# Substitutions in a minibinder against shikimate kinase

The target, shikimate kinase from Desulfobacterales: MFNNIYLTGYRCTGKTTVGRILAERMHRHVVDTDGFIVGYAGASVDEIVKRDGWEGFRKLERFALRQVADGEKAVVATGGGIVLSPENRRLMRGSGVVIWLKARVHTLARRMAADEATATQRPSLTGARVEDEIASVLAERDPLYREAAHVTIETDGMSPDEVAEEILRQVKDV

The starting design, a 63-residue minibinder: SEKEKKEIIERGKNIYEMLLYLQNNFKYTGKFKKAFKILENGDEEKAAEELKKVIEEMDKEVQ

In silico complex, binder last:
């Protein structure tokens, strides 16, 4: 009798990895909202933003979430900015359980630097500057993540398996 | 054009498969299913027209 489970949070909080593990354990399918947008548009997120701006991307994001929310029993990995829309926040809370995967700025900065170095083979931005940029974005978004969430998981020091297990404990008691 | 028909059919197939994966969107899923039944019956031109209509309806909802 579970509705959808929505994973929210800033990039590099492990939403996709945790979502896949959680879906396997619950025998549910996993949905990535950015994946839906890319498949529907036939273009990457970067291409969509370059072509149509962030407003164009946010329209597609709202549309994608409406399609996902019309269903049930999915684990949904959402983009980091999905909470910026009040419609999205209402829709997630009305169609499932919303989990905020929270991590400290330092942890996010390390994960982002590792991802960029692996993907580009170029030096990443300095750690202090990256942390300031993350902190600035989170200052705007943390209140929105908190408002949307039914459950907040402090993920620092936890493996993806441990995070998924904690989510299961939390939603099982609901 | 022939190229446009094949592109519309391919895009329609990809969207339909995504909607089926969600198991939940009855508004569009039935319309895609109807169009692909027309394609199975061999009428590629009519199937492409129906797919184009469904995709255009979805595009309007995005706006």
């Amino acid at each position: 009798m579970f509705n959808n489970i929505y994973l929210t949070g800033y990039r590099c909080t492990g939403k996709t990895t945790v979502g896949r593990i959680l879906a396997e354990r619950m025998h549910r399918h996993v949905v990535d909202t950015d994946g839906f947008i890319v498949g529907y548009a036939g273009a990457s997120v970067d291409e969509i933003v370059k072509r149509d701006g962030w407003e164009g991307f946010r329209k597609l994001e709202r549309f994608a979430l409406r399609q996902v929310a019309d269903g049930e029993k999915a684990v949904v990995a959402t983009g980091g900015g999905i909470v910026l829309s009040p419609e999205n926040r209402r829709l997630m809370r009305g169609s499932g359980v919303v989990i905020w995967l929270k991590a400290r700025v330092h942890t996010l900065a390390r994960r982002m630097a590792a991802d960029e170095a692996t993907a580009t083979q170029r030096p990443s931005l300095t750690g202090a500057r990256v942390e300031d940029e993350i902190a600035s974005v989170l200052a705007e978004r943390d209140p929105l993540y908190r408002e949307a969430a039914h459950v907040t998981i402090e993920t620092d020091g936890m493996s993806p398996d441990e995070v998924a297990e904690e989510i299961l404990r939390q939603v099982k008691d609901v | 054009s022939e190229k446009e028909k094949k592109e519309i059919i391919e895009r329609g197939k990809n969207i339909y498969e995504m909607l089926l994966y969600l198991q939940n969107n009855f508004k569009y899923t039935g319309k895609f299913k109807k169009a692909f039944k027309i394609l199975e019956n061999g009428d590629e031109e009519k199937a492409a027209e129906e797919l184009k209509k469904v995709i255009e309806e979805m595009d309007k909802e995005v706006q």

The site centred on two target helices, one carrying F36, G39 and Y40, the other K59, L60, F63, R66 and Q67. Beside them lay a strand with V30, V31 and D32, and loops with H29 and E72. The binder initially approached with its first and third helices.

All structures and binding outcomes here came from computation, not measurement. Each mutant was made from the running best and compared with it.

## R11E, Y21L and V62T

Together, R11E, Y21L and V62T were predicted to weaken binding greatly. Binder R11 and Y21 had hydrogen-bonded to the backbone of target Y40 and V30, respectively, while binder V62 lay against target Y40, K59, L60 and F63. The mutant had no reliable pose, and the blame could not be divided.

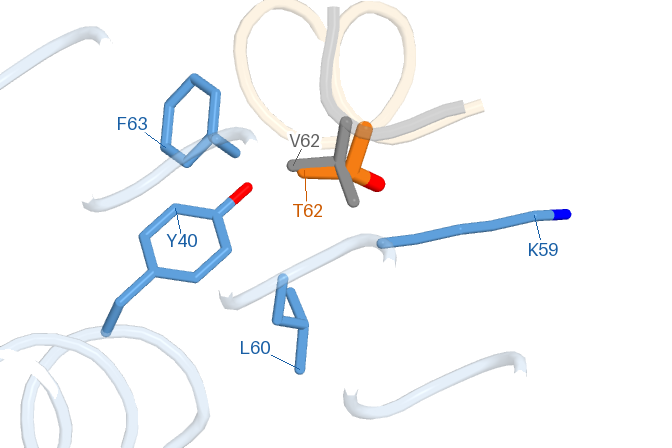
V62T beside target Y40, K59, L60 and F63, with the old side chain gray, the new one orange and target residues blue. Throughout, dashed lines are the polar contacts of just the one model drawn; the text goes by what most predictions agree on, which may be fewer bonds.

## V62R

With V62R alone, predicted affinity fell steeply. Again the model could not place the binder with confidence. A long, charged arginine probably suited valine's largely hydrophobic niche poorly.

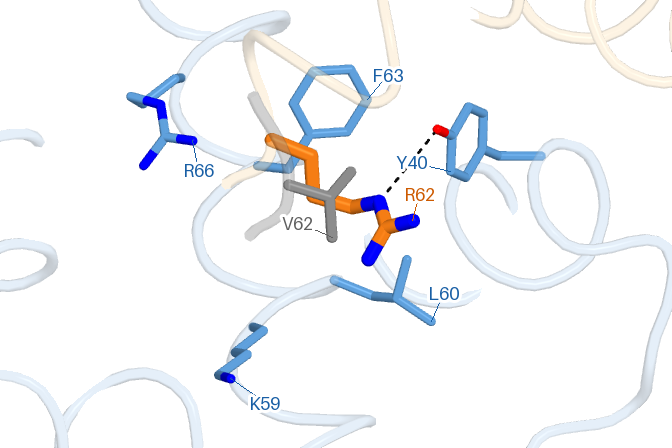
V62R with target Y40, K59, L60, F63 and R66.

## Q23G

Q23G ranked higher and became the running best. The glutamine, in the loop after the first helix, had made no stable contact. Glycine only grazed target E72, but neighbouring binder L22 gained a backbone-to-backbone hydrogen bond with that residue. Glycine's flexibility may have let the loop settle closer.

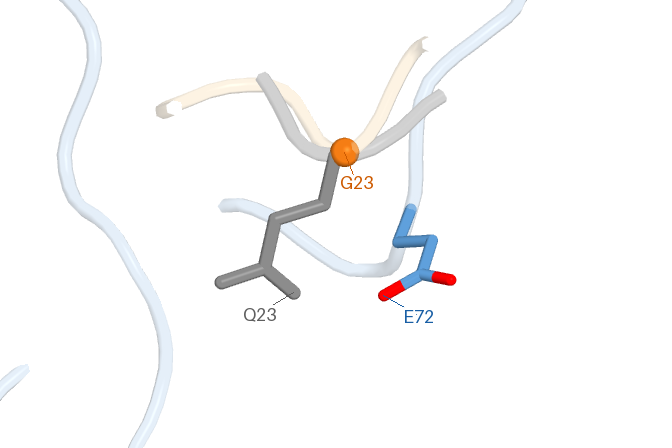
Q23G near target E72.

## L22R

L22R was expected to hurt badly. Leucine, at the end of the first helix, had rested on target V31, F36, Q67 and V68; arginine found no lasting partner. The binder shifted, and its E61 lost a salt bridge with target R66. This mostly nonpolar patch apparently had little use for a charge.

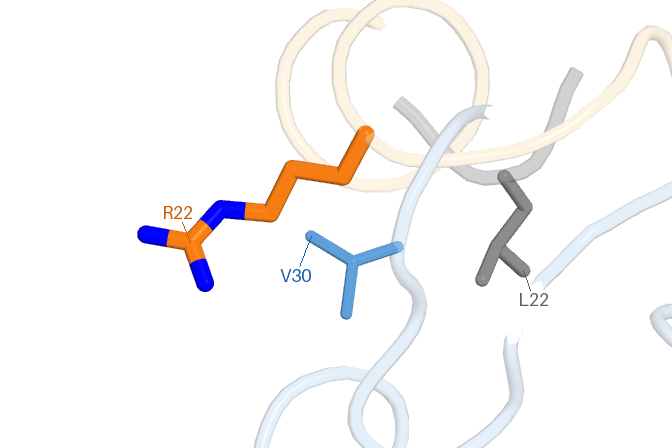
L22R near target V30, with the old binder overlaid on the new pose.

## F26W

F26W left predicted affinity about level and was not kept. This loop residue traded packing on target D70 for a hydrogen bond to target Q67. Binder Y21 gained contact with target A74, but binder M18 and L22 lost some packing, so the changes may have cancelled.

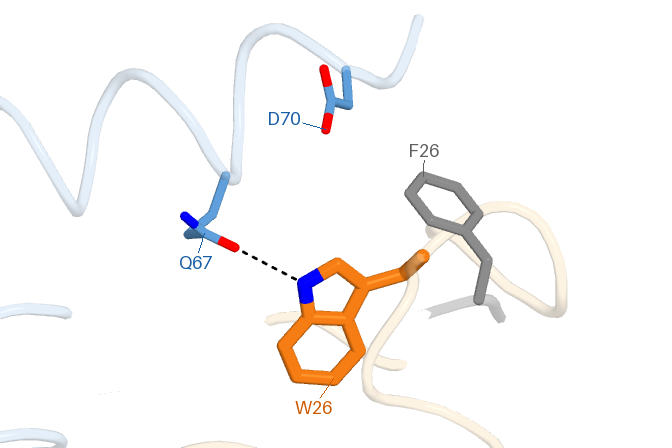
F26W with target Q67 and D70.

## M18A, L22N and D59E

The combination of M18A, L22N and D59E was less likely to bind, by the model. Alanine merely brushed target F36, G39 and Y40, which methionine had covered. Asparagine kept target V31 and F36 but lost Q67, V68 and the E72 bond. On the third helix, glutamate lost aspartate's hydrogen bonds to target Y40. Any of these could have mattered.

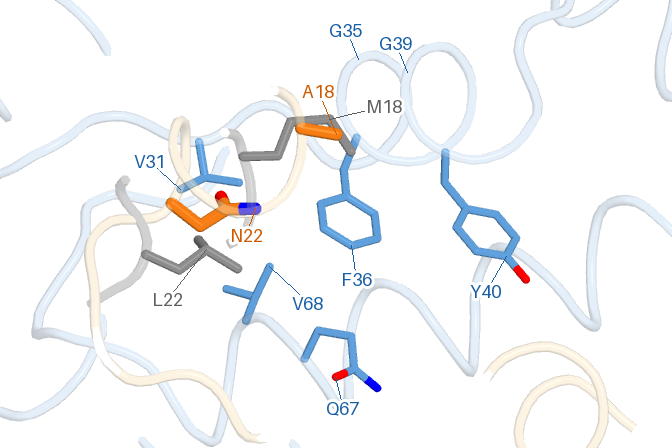
L22N and M18A with target V31, F36, G39, Y40, Q67 and V68.

## E61I

E61I ranked far lower. Isoleucine still leaned on target F63, but the salt bridge and backbone hydrogen bond to target R66 disappeared, as did a hydrogen bond to target Q67. Packing alone seemed a poor replacement for these polar links from the third helix.

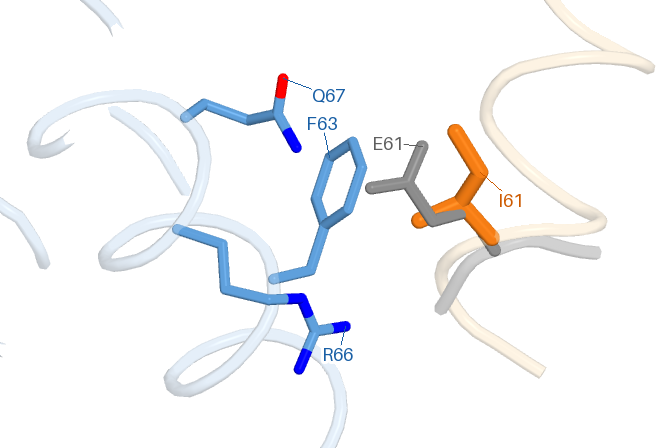
E61I with target F63, R66 and Q67.

## M18A, L22N and V62L

Predicted affinity fell with M18A, L22N and V62L. Alanine retained only target F36, and asparagine left its hydrophobic patch to skim target H29 and E72. Leucine preserved valine's partners, though binder E61 let go of target R66. Thinner packing from the first helix was a plausible cause, but was not isolated.

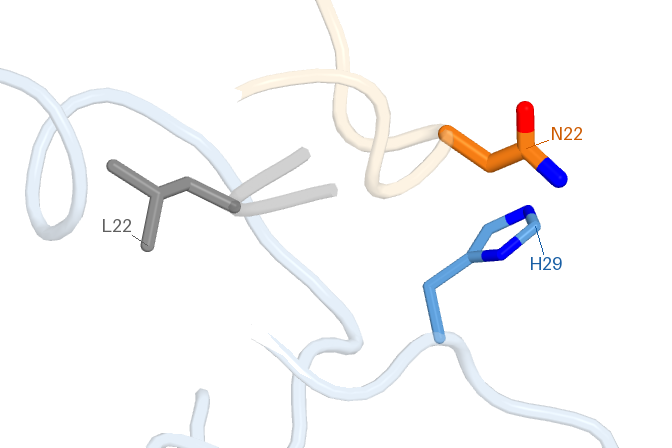
L22N near target H29, with the old binder overlaid on the new pose.

## Y21W

Y21W was predicted to weaken binding. Tryptophan stayed against target H29 but lost the hydrogen bond to the backbone of target V30, presumably for want of tyrosine's hydroxyl. Binder L19 also came away from target F36.

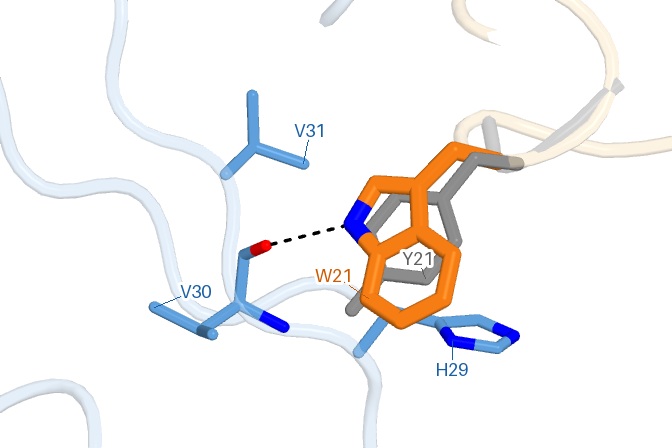
Y21W with target H29, V30 and V31.

## N25I

N25I was expected to help, and it joined Q23G in the running best. Neither residue at this loop position held a steady contact with the target. Next door, however, binder N24 gained hydrogen bonds to target Q67, including its backbone. The benefit may have come indirectly, through the loop's shape.

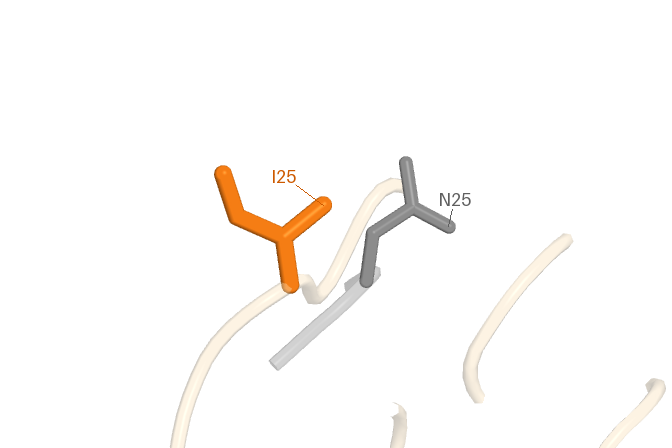
N25I, with no target residue close enough to draw.

## N14S, E17N and L19F

The first-helix mutant carrying N14S, E17N and L19F was much less likely to bind, by the model. Serine lost asparagine's hydrogen bond to the backbone of target G39. Position 17 stayed out of contact, and phenylalanine kept leucine's partners, target F36 and Q67. Binder L22 and N24 lost hydrogen bonds to target E72 and Q67, respectively. No single substitution could be held responsible.

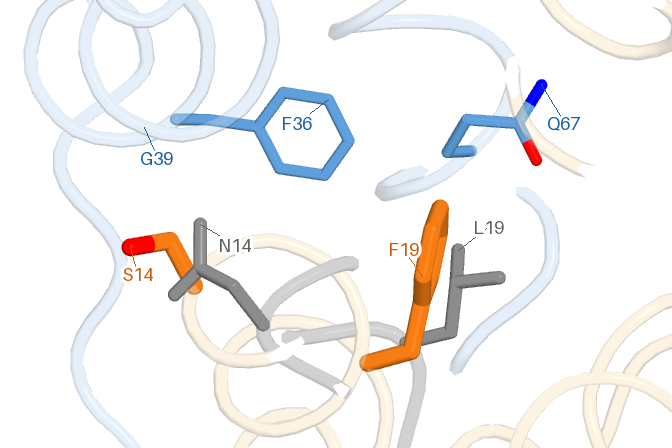
L19F and N14S with target F36, G39 and Q67.

## L22F, G30K and V62A

L22F, G30K and V62A together ranked about the same, so the running best stood. The pose shifted: binder F22 lay across target V31, D32, G35 and F36, and binder F26 moved onto target V31 and F36. Lysine, on the second helix, made no stable contact, while alanine kept only target Y40 and F63. Gains in one region may have offset losses in another.

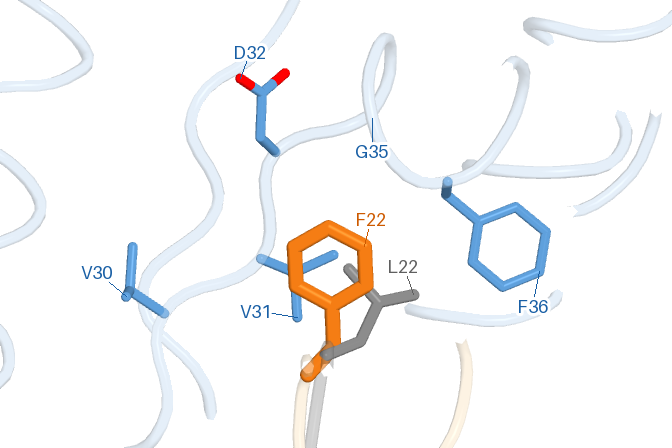
L22F with target V30, V31, D32, G35 and F36, the old binder overlaid on the new pose.

## V62A

By itself, V62A was predicted to weaken binding sharply. Alanine reached only target F63, probably being too small to fill valine's niche, and binder N24 lost its bonds to target Q67. This suggested that the previous mutant's other substitutions had compensated, more plausibly L22F, which touched the target.

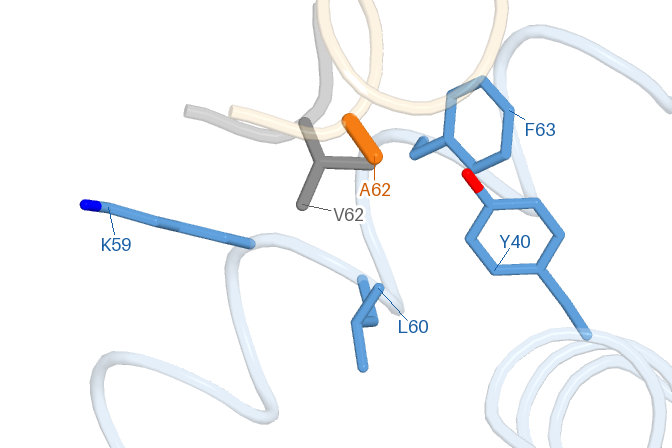
V62A with target Y40, K59, L60 and F63.

## L19F, L20V and L22F

Predicted affinity rose with L19F, L20V and L22F, and all three entered the running best. The binder shifted, its F22 again spreading over target V31, D32, G35 and F36. Binder F19 kept target F36 but not Q67, and position 20 remained out of contact.

Binder I25 now packed against target H29 and E72, bonding backbone to backbone with the latter, while binder R11 and Y21 gave up their hydrogen bonds. Broad aromatic packing may have outweighed those losses, although the credit belonged to the set.

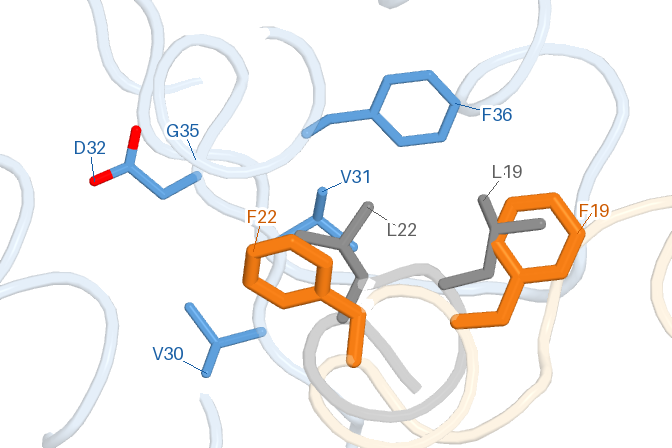
L22F and L19F with target V30, V31, D32, G35 and F36, the old binder overlaid on the new pose.

## Y28K

Y28K was expected neither to help nor to hurt much, and was not carried forward. Both side chains, on the second helix, only grazed target Q67, so little seemed to depend on them, though binder I25 picked up target V31.

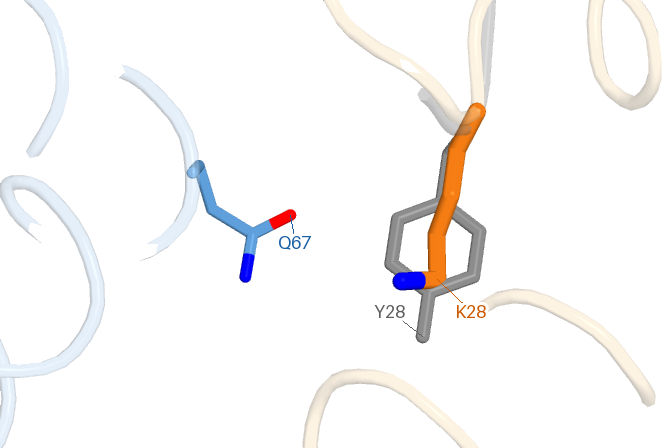
Y28K near target Q67.

## I25N

Restoring asparagine with I25N ranked lower. It still touched target E72 but lost the backbone bond there and the packing on target H29. Binder K27 also lost its salt bridge with target D70. New hydrogen bonds from binder G23 and N24 apparently fell short; in this pose, isoleucine seemed to contribute directly.

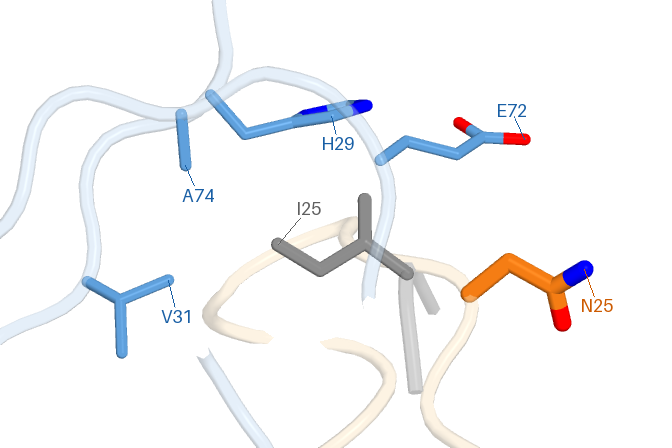
I25N with target H29, V31, E72 and A74.

## F22R, G23T and V62M

F22R, G23T and V62M were together expected to hurt severely. No dependable pose emerged. The mutant had replaced the ring lying on target V31 and F36, the flexible glycine and the valine against target F63. Arginine at 22 had fared poorly before, but its share here was unknown.

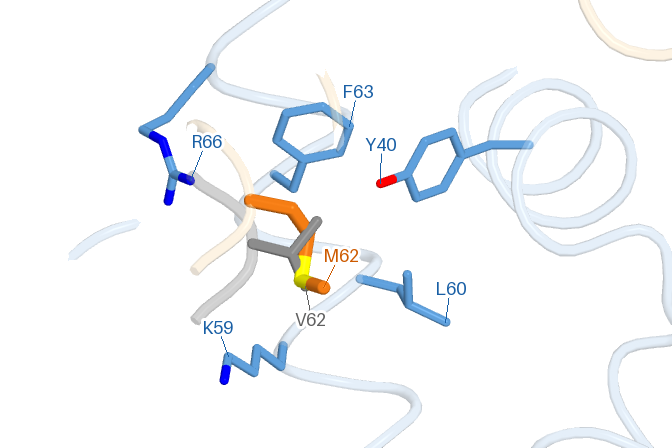
V62M with target Y40, K59, L60, F63 and R66.

## F26L, E61R and V62L

Predicted affinity fell a long way with F26L, E61R and V62L. Binder L26 kept target F36 and V68 but lost V31 and Q67, and binder L62 lost target Y40. Arginine retained glutamate's contacts, yet put a positive charge near target R66. Reduced packing and repulsion could both have contributed.

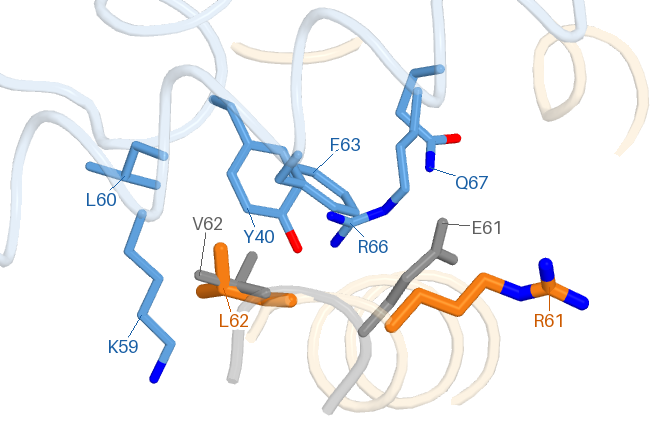
V62L and E61R with target Y40, K59, L60, F63, R66 and Q67.

## The final design

The overall best carried L19F, L20V, L22F, Q23G and N25I. It ranked far higher than the start, with a confidently predicted interface.

Its sequence: SEKEKKEIIERGKNIYEMFVYFGNIFKYTGKFKKAFKILENGDEEKAAEELKKVIEEMDKEVQ

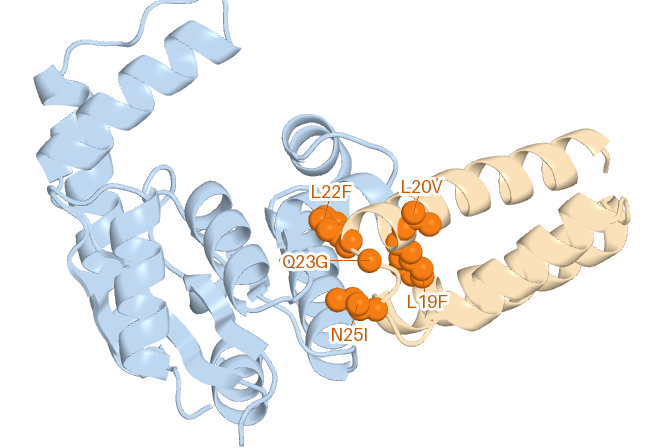
The final complex, target pale blue and binder pale orange, with side chains that differ from the start as orange spheres.

## What this target wants

The predictions favored hydrophobic cover around target V31, F36 and Y40, supplied by binder I15, M18, F19, F22 and F26, though the new phenylalanines were never tested singly. In the binder's loop they favored flexible glycine at 23 and branched, nonpolar isoleucine at 25, with binder K27 pairing with target D70.

On the third helix, they favored a compact hydrophobic valine at 62, against target Y40, K59, L60 and F63, with binder M58 alongside. Acidic residues completed that face: binder D59 hydrogen-bonded to target Y40, and binder E61 sat by target R66, its backbone bond surviving in the final pose.

The substitutions to avoid, by these predictions, were arginine at 22 or 62, isoleucine at 61, asparagine at 25 and uncompensated alanine at 62. Shrinking M18 or F26 also looked unfavorable, but only on the evidence of combined mutants.